Nanobody design against a Neolewinella Uma2 family endonuclease

The target was a Uma2 family endonuclease from Neolewinella: MSQLLTAAETIAQLPTMRWTLDRYHKMVEAGLLDEYDRVELLFGKLVQMSPVGILHGKTVNNLLRHFTRILPEENYTVGIQNPVTLIDDSEPEPDLYVAKGPLKSYDRHPFPEDLYLVVEVSDSTLNHDRTAKKIAYAVAAIEEYWIVNIYEKQIERFTDPLPAEGTYAKQEIFKAGSTFSSLQLGDFAVDDLLVAAA

The starting nanobody, numbered sequentially along its chain, was: QVQLVESGGGLVQAGGSLRLSCAASGRTFGIREMGWFRQAPGKEREFVAVVYLRLGLTDYAHSVKGRFTISRDNAKNTVYLQMNSLKPEDTAVYYCAVSRLDVSAGWRWYWGQGTQVTVSS

In silico complex, binder last:
Amino acid sequence: MSQLLTAAETIAQLPTMRWTLDRYHKMVEAGLLDEYDRVELLFGKLVQMSPVGILHGKTVNNLLRHFTRILPEENYTVGIQNPVTLIDDSEPEPDLYVAKGPLKSYDRHPFPEDLYLVVEVSDSTLNHDRTAKKIAYAVAAIEEYWIVNIYEKQIERFTDPLPAEGTYAKQEIFKAGSTFSSLQLGDFAVDDLLVAAA
Amino acid sequence: QVQLVESGGGLVQAGGSLRLSCAASGRTFGIREMGWFRQAPGKEREFVAVVYLRLGLTDYAHSVKGRFTISRDNAKNTVYLQMNSLKPEDTAVYYCAVSRLDVSAGWRWYWGQGTQVTVSS
């Protein structure tokens, strides 16, 4: 009995070079990537991000407006699709993050210990890249991670990271019409975090 | 090294307008944010406005929202600050800033020399 691999499976099994964070930074500084290239580093792999849709962009903008309204500038930094430096040669670009302290206190991008919250916005039914990002955030011990699911109109919250396993021990779903409390950022109404479909 | 050149500052009467510009040159690869900060005499430097380059989203300090508009010319690595309905409390040195990746230090803010804006009553 034989098992035949598809062409795609065969190509996916090719060994690939690991990109260290230092080498990735040198590539960017040399001008080989810029803000228009949609690449991030995950576990030493250069991962191409999917194109974003209009609802995704509106949702990120709504989140930015909401967080900057409720979080004092002198105590919090909100970042939009900027890198966060993790471990294991990972530097993803989350849709939004909230970091400790004011922007003027940062002469570098956040490390895991600087972050209160990481947020990703889901605008498709396939989440393979978001699954890898969840693993990256859990391995880095990010305490609170949200997926804003715009198809299901809900917030999926992950807490209690298990770094050795690359997962979170706790997953909660908060649907439209409900409220919940962040670990460190206060209370939220789910409806304030979503953009109305109409 | 990235180099930032601000222009457009000056003296203006209250209620007036000014447009600041900042051109980035040199090592401009890896820029993720461009923005403006200001420092009034005897005060700490404060955030004014930013553009996040990935999505083209903008944000503003509460004190300037609705009066100031940040915009970018992608072709020239230039950011602008349109300042309308100026008030005497907007008097400050305005600094252009960019956040870019530095190989040895990670992400860093790089600052211009600043341009003076003075709003007379």

All structures and outcomes described here were computed predictions, and none was measured by experiment.

Trial 1. With Y52M in place, the binder was predicted to underperform the parent sequence, meaning the best design so far. Tyr52, in CDR2, had rested against the target's Leu64 and Ile80 and hydrogen-bonded to the backbone of its Val78. The variant could not be placed reliably on the target. Methionine is hydrophobic but has neither a ring nor a hydroxyl, so it probably supplied only part of what this site needed. Tyrosine was kept.

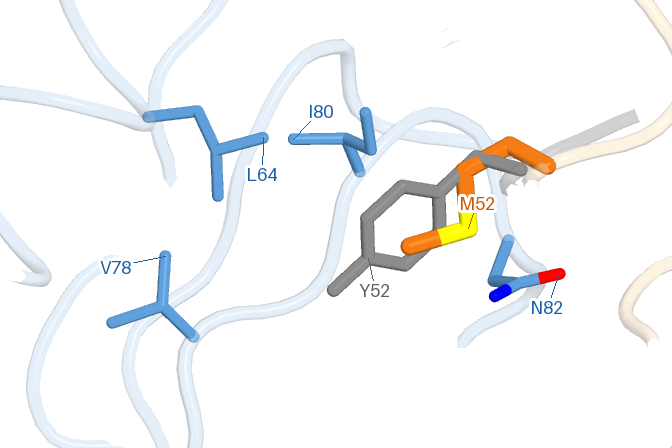
Y52M near target Leu64, Val78 and Ile80, with the old side chain gray, the new one orange and target residues blue. The close-ups each come from a single predicted structure, whose polar contacts are dashed; the discussion ignores those that don't recur across predictions.

Trial 2. Given L53T/L55W, both in CDR2, affinity was expected to decrease, and the pair was dropped. Binder Leu53 had only grazed the target's Glu35, whereas Leu55 had fitted against its Val60 and Gln81. No dependable binding arrangement emerged for the variant. Tryptophan may have been too bulky, but the two replacements could not be judged separately.

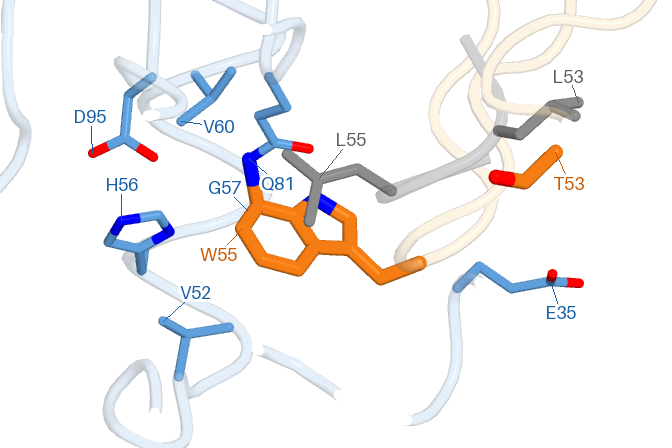
L53T/L55W with target Glu35, Val60 and Gln81.

Trial 3. As a result of G30N/L55F, predicted affinity fell, and the parent sequence stood. Binder Gly30, in CDR1, had been at the fringe of the target's Val28, and Leu55 again gave way to an aromatic residue beside target Val60 and Gln81. The modelled complex was uncertain. Crowding at position 55 was plausible, although the asparagine could also have disturbed CDR1.

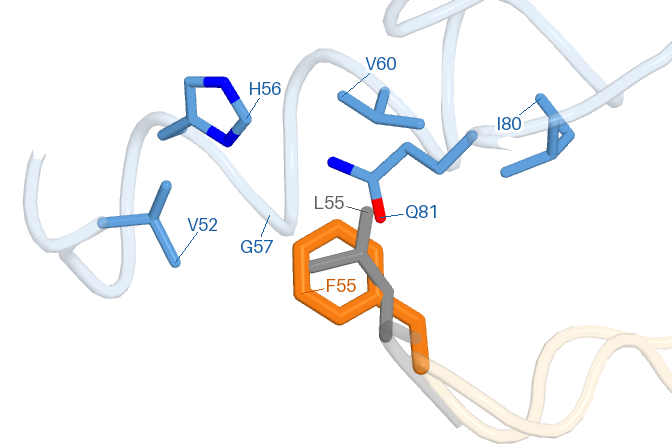
L55F beside target Val60, Ile80 and Gln81.

Trial 4. L101N, when placed in the parent sequence, was computed to be unfavorable to binding and was discarded. Leu101, in CDR3, had lain against His25 and Val28 on a target helix. The variant's contacts could not be established. Asparagine is close to leucine in size but polar, which suggested that this patch preferred a hydrocarbon surface.

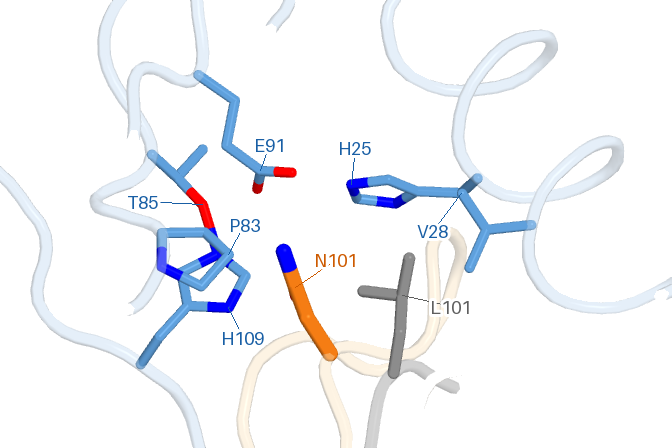
L101N laid onto the earlier design's pose, near target His25 and Val28.

Trial 5. With W107Y in place, the binder appeared in the model to fall short of the parent sequence, so tryptophan stayed. Trp107, in CDR3, had nestled against the target's Pro83, Arg108 and His109, with hydrogen bonds to the last two. The tyrosine variant had no trustworthy placement. Its smaller ring may have covered these loop residues less well and given less support to the nearby backbone bonds.

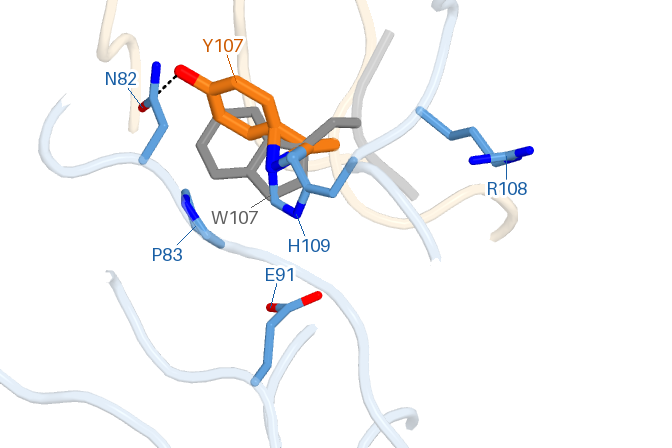
W107Y among target Pro83, Glu91, Arg108 and His109.

Trial 6. With L57K, affinity was expected to decline, and the replacement was set aside. Leu57, in CDR2, had covered Val60, Asn61 and Leu64 along a target helix. How the variant would sit remained unclear. Lysine brought a charge to a largely nonpolar surface, where the cost of shedding its water would probably go unrepaid.

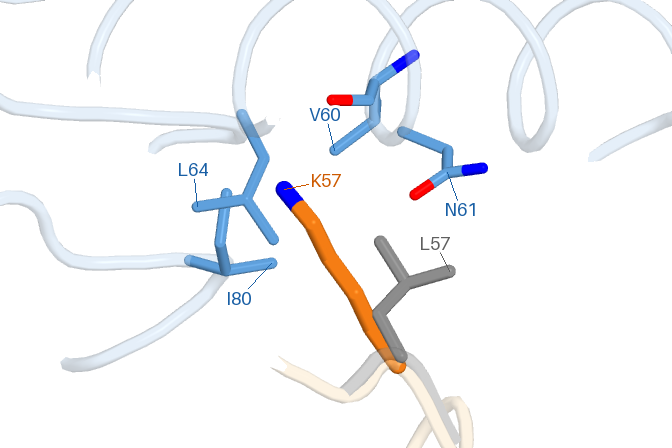
L57K laid onto the earlier design's pose, beside target Val60, Asn61 and Leu64.

Trial 7. As a result of V103P/W107Y, both in CDR3, computed affinity decreased, and neither replacement was retained. Binder Val103 had touched the target's Lys26 and Glu29, while Trp107 had engaged its Pro83, Arg108 and His109. The variant found no convincing position. Proline restricts the backbone, but W107Y had already lowered the prediction alone, so no separate effect could be assigned to V103P.

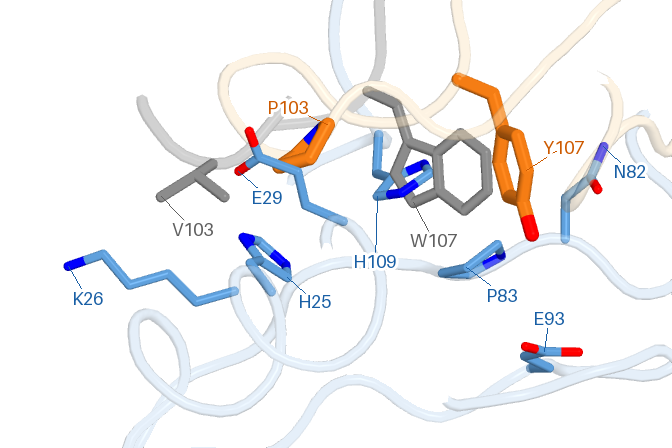
V103P/W107Y with target Lys26, Glu29, Pro83 and His109.

Trial 8. L55S was predicted to be unfavorable to binding and was not kept. The model gave no firm arrangement to replace the one in which binder Leu55 met target Val60 and Gln81. Serine was probably too small and polar to cover that surface. Taken with the less conclusive aromatic replacements, this pointed to a medium-sized aliphatic side chain at position 55.

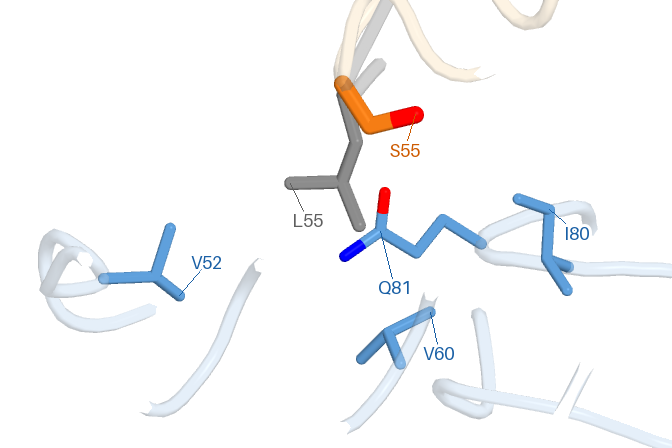
L55S near target Val60 and Gln81.

Trial 9. With G30S in place, the binder was predicted to outbind the parent sequence, and the variant became the new parent. Like glycine, binder Ser30 only brushed the target's Val28. The differences lay in CDR3: Trp107 gained a hydrogen bond to target Glu91 and lost its backbone bond to target Arg108, which the binder's own Arg108 now touched. Serine may have steadied CDR1, but its local contact did not explain the gain.

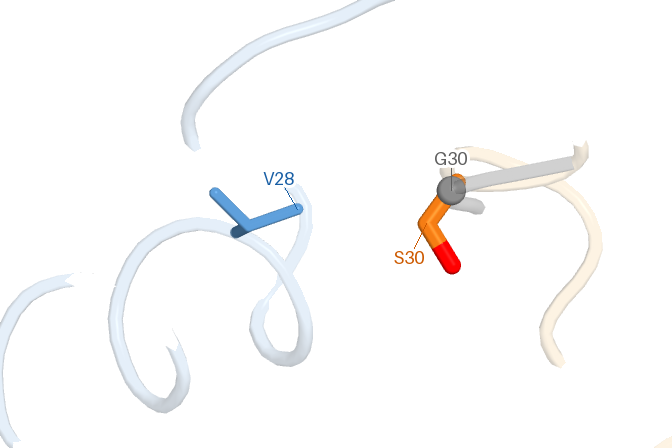
G30S next to target Val28.

Trial 10. Given A105E, affinity was expected to drop, and alanine remained. Ala105, in CDR3, had made no persistent contact with the target, yet the glutamate variant could not be positioned with confidence. The contacts offered no explanation, though an effect of the added charge or on loop shape was possible.

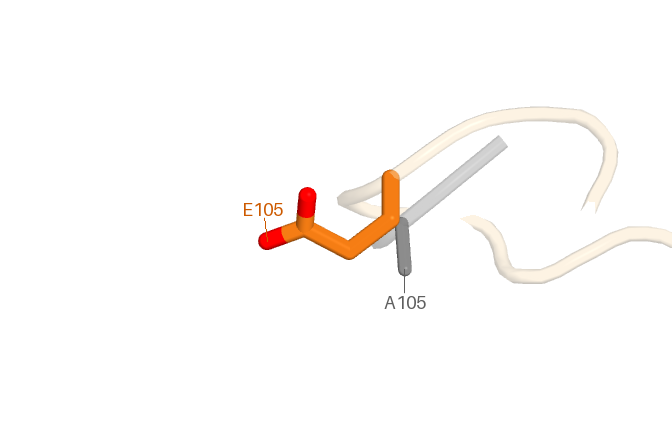
A105E, with no target residue close enough to be drawn.

Trial 11. As a result of W107Y, now on the Ser30 background, predicted affinity decreased sharply, and the replacement was rejected. Binder Trp107 had been lying against target Pro83, Glu91 and His109, hydrogen-bonded to Glu91 and, backbone to backbone, to His109. The variant's placement was again unreliable. Tyrosine can also donate a hydrogen bond, so the size and geometry of the indole probably mattered.

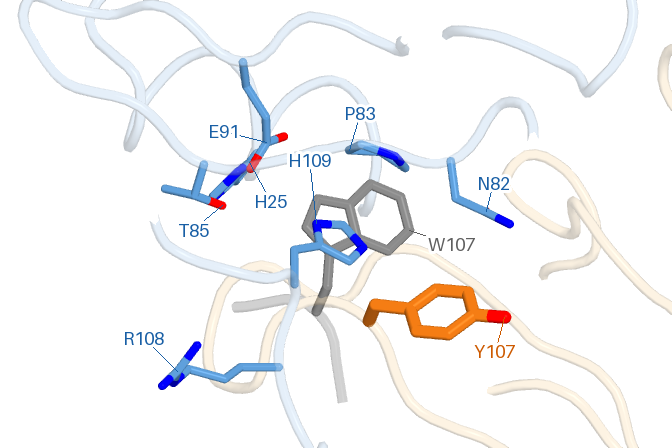
W107Y near target Pro83, Glu91 and His109.

Trial 12. F29S/W107Y was computed to be strongly unfavorable to binding, and the parent sequence was unchanged. Phe29, in CDR1, had spread over the target's Val28, Glu29 and Gly31, while Trp107 had held its Pro83, Glu91 and His109. No credible complex resulted. Serine removed an aromatic surface, but W107Y alone had produced a large predicted loss, leaving the importance of Phe29 unresolved.

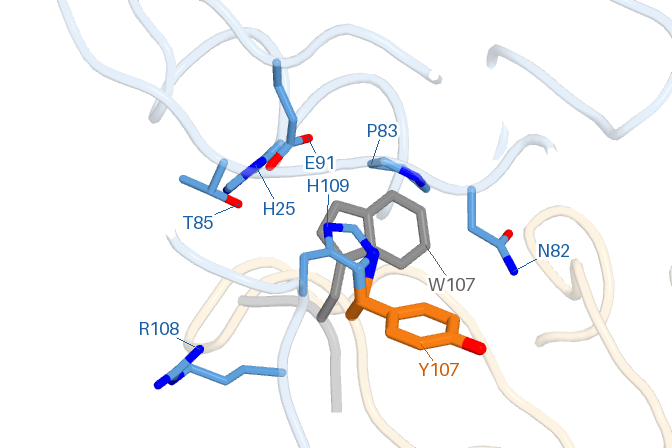
W107Y, from the paired replacement, with target Pro83, Glu91 and His109.

Trial 13. With L57W in place, the binder was predicted to bind less well than the parent sequence, so leucine stayed. In this parent, Leu57 had sat against the target's Val60 and Asn61. The variant's contacts were uncertain. Since both a charged residue and a large hydrophobic one had fared worse, the helix seemed to favor a compact nonpolar partner.

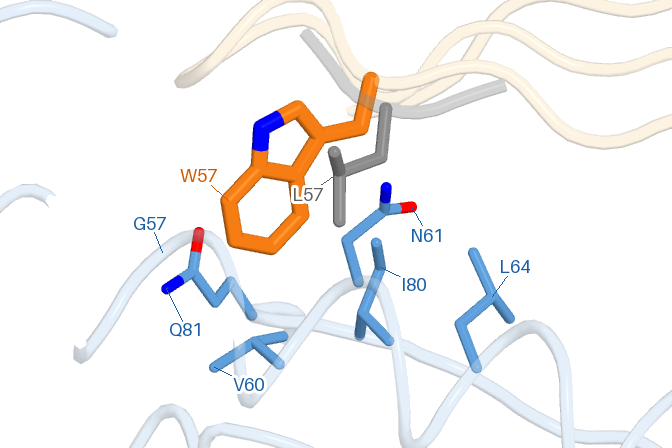
L57W beside target Val60, Asn61 and Leu64.

Trial 14. With S99I, affinity was expected to fall steeply, and the replacement was dropped. Ser99, near the start of CDR3, had hydrogen-bonded to the target's His109. The variant could not be reliably located on the target. Isoleucine's side chain cannot make that bond, and its branching next to the backbone may have fitted poorly without supplying a useful contact in exchange.

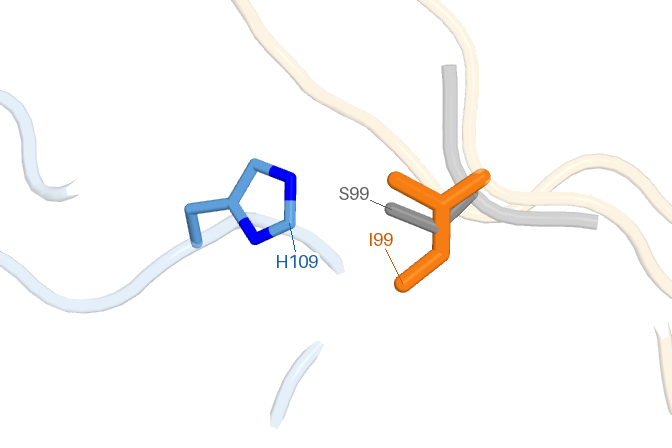
S99I next to target His109.

Trial 15. As a result of S99F, predicted affinity increased greatly, and this variant became the parent sequence. Binder Phe99 traded serine's hydrogen bond for close contact with target Asn82 and His109. Elsewhere, binder Trp107 gained a backbone hydrogen bond to His109, while framework Phe47 lost touch with target Leu103. The serine bond was therefore dispensable. The contrast with isoleucine suggested that a flat ring suited the histidine in a way that hydrophobicity alone did not.

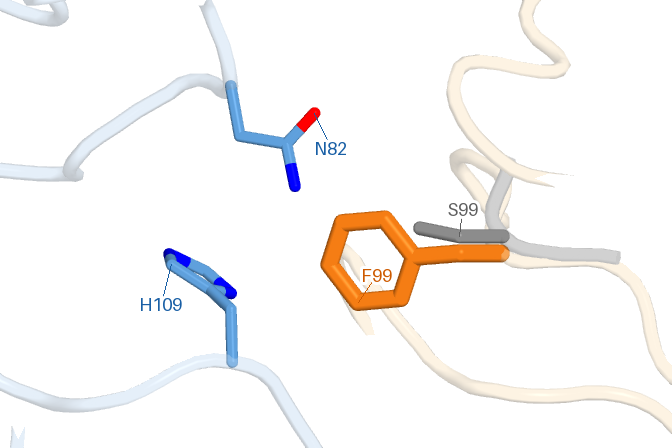
S99F with target Asn82 and His109.

Trial 16. F99Q, when placed in the parent sequence, was predicted to be highly unfavorable to binding, and phenylalanine was kept. Glutamine removed the ring that had met target Asn82 and His109, and no well-defined complex remained. A flexible amide, although able to hydrogen-bond, apparently could not substitute for a rigid aromatic face.

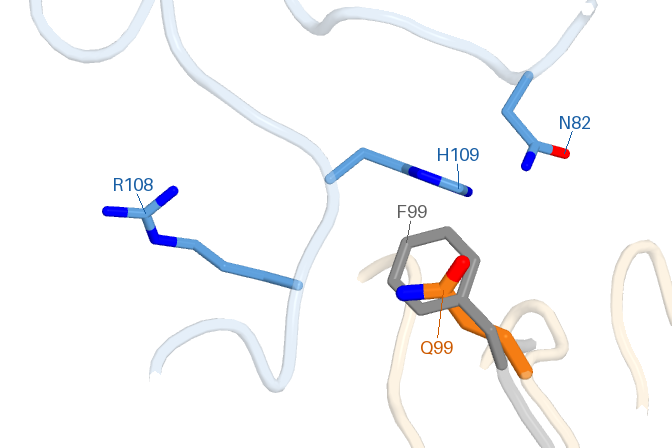
F99Q near target Asn82, Arg108 and His109.

Trial 17. With L53I/D59E in place, the binder was predicted to outbind the parent sequence, and both CDR2 replacements were carried forward. Binder Ile53 made fuller contact with target Glu35 than leucine had. Glu59 still touched target Thr68 but lacked aspartate's salt bridge to target Arg65. In the framework, Phe47 regained target Leu103 and His62 reached target Glu73, while binder Trp107 lost a backbone hydrogen bond to His109. The added packing may have outweighed the lost polar bonds, but neither replacement could be credited alone.

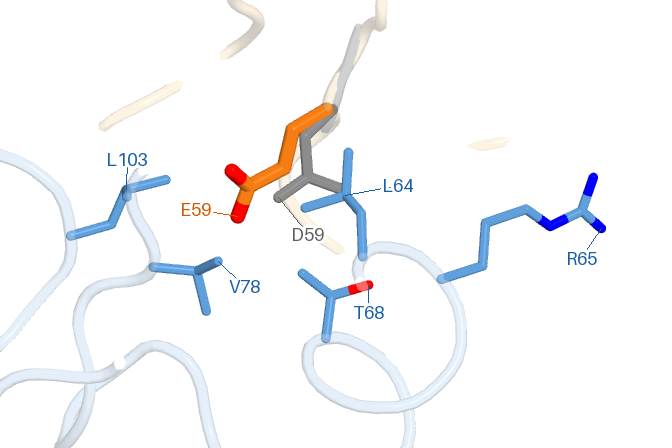
D59E near target Leu64, Arg65 and Thr68.

Trial 18. Given T58A, affinity was expected to stay about the same, and the parent sequence was retained. Threonine and alanine at this CDR2 position both made only glancing contact with target Leu64, so threonine's hydroxyl and methyl groups probably added little. A salt bridge between framework Arg72 and target Glu35 disappeared without an evident predicted cost.

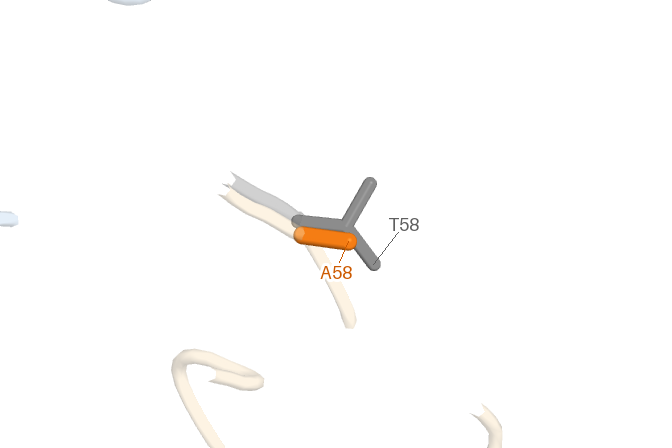
T58A, with no target residue near enough to be shown.

The best design overall carried G30S/L53I/D59E/S99F. It was predicted to bind far better than the starting nanobody, with moderate confidence in the modelled interface. Its sequence was: QVQLVESGGGLVQAGGSLRLSCAASGRTFSIREMGWFRQAPGKEREFVAVVYIRLGLTEYAHSVKGRFTISRDNAKNTVYLQMNSLKPEDTAVYYCAVFRLDVSAGWRWYWGQGTQVTVSS

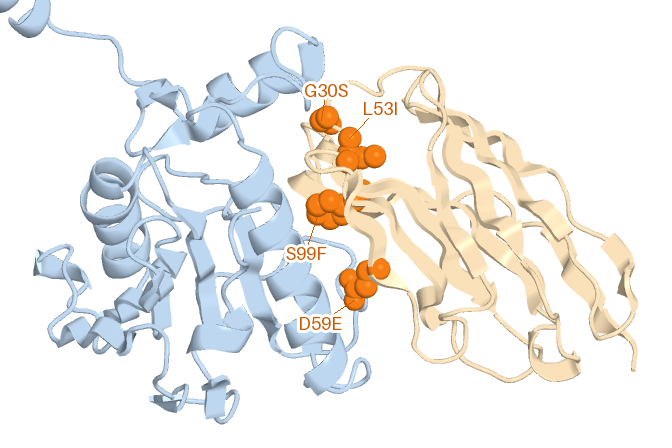
The whole final complex, with the target pale blue, the binder pale orange and side chains that differ from the start as orange spheres.

The predictions most strongly favored aromatic side chains around the target's His109. Binder Phe99 lay against target Arg108 and His109 in the final model, while Trp107 covered Pro83, Glu91 and His109 and hydrogen-bonded to the last two. Isoleucine or glutamine at binder position 99, and tyrosine at 107, were choices to avoid.

On the target's nonpolar patches, the predictions favored a close fit. Binder Tyr52 supplied a ring for target Leu64 and Ile80 and a hydrogen bond to the Val78 backbone, and methionine was a poorer substitute. Leucine was preferred at binder positions 55 and 57, around target Val60, and at 101, against target His25 and Val28. Polar or charged replacements at these leucines were disfavored, as was tryptophan at 57 and possibly aromatic bulk at 55.

At the margins, the predictions favored serine over glycine at binder position 30 and Ile53 together with Glu59, tolerated alanine at 58, and disfavored glutamate at 105. The final model also paired binder arginines with target glutamates: Arg27 with Glu29, Arg32 and Arg54 with Glu93, and Arg72 with Glu35. Those arginines were never replaced, so the clearest predicted preferences remained Phe99 and Trp107, supported by Tyr52 and well-fitted leucines.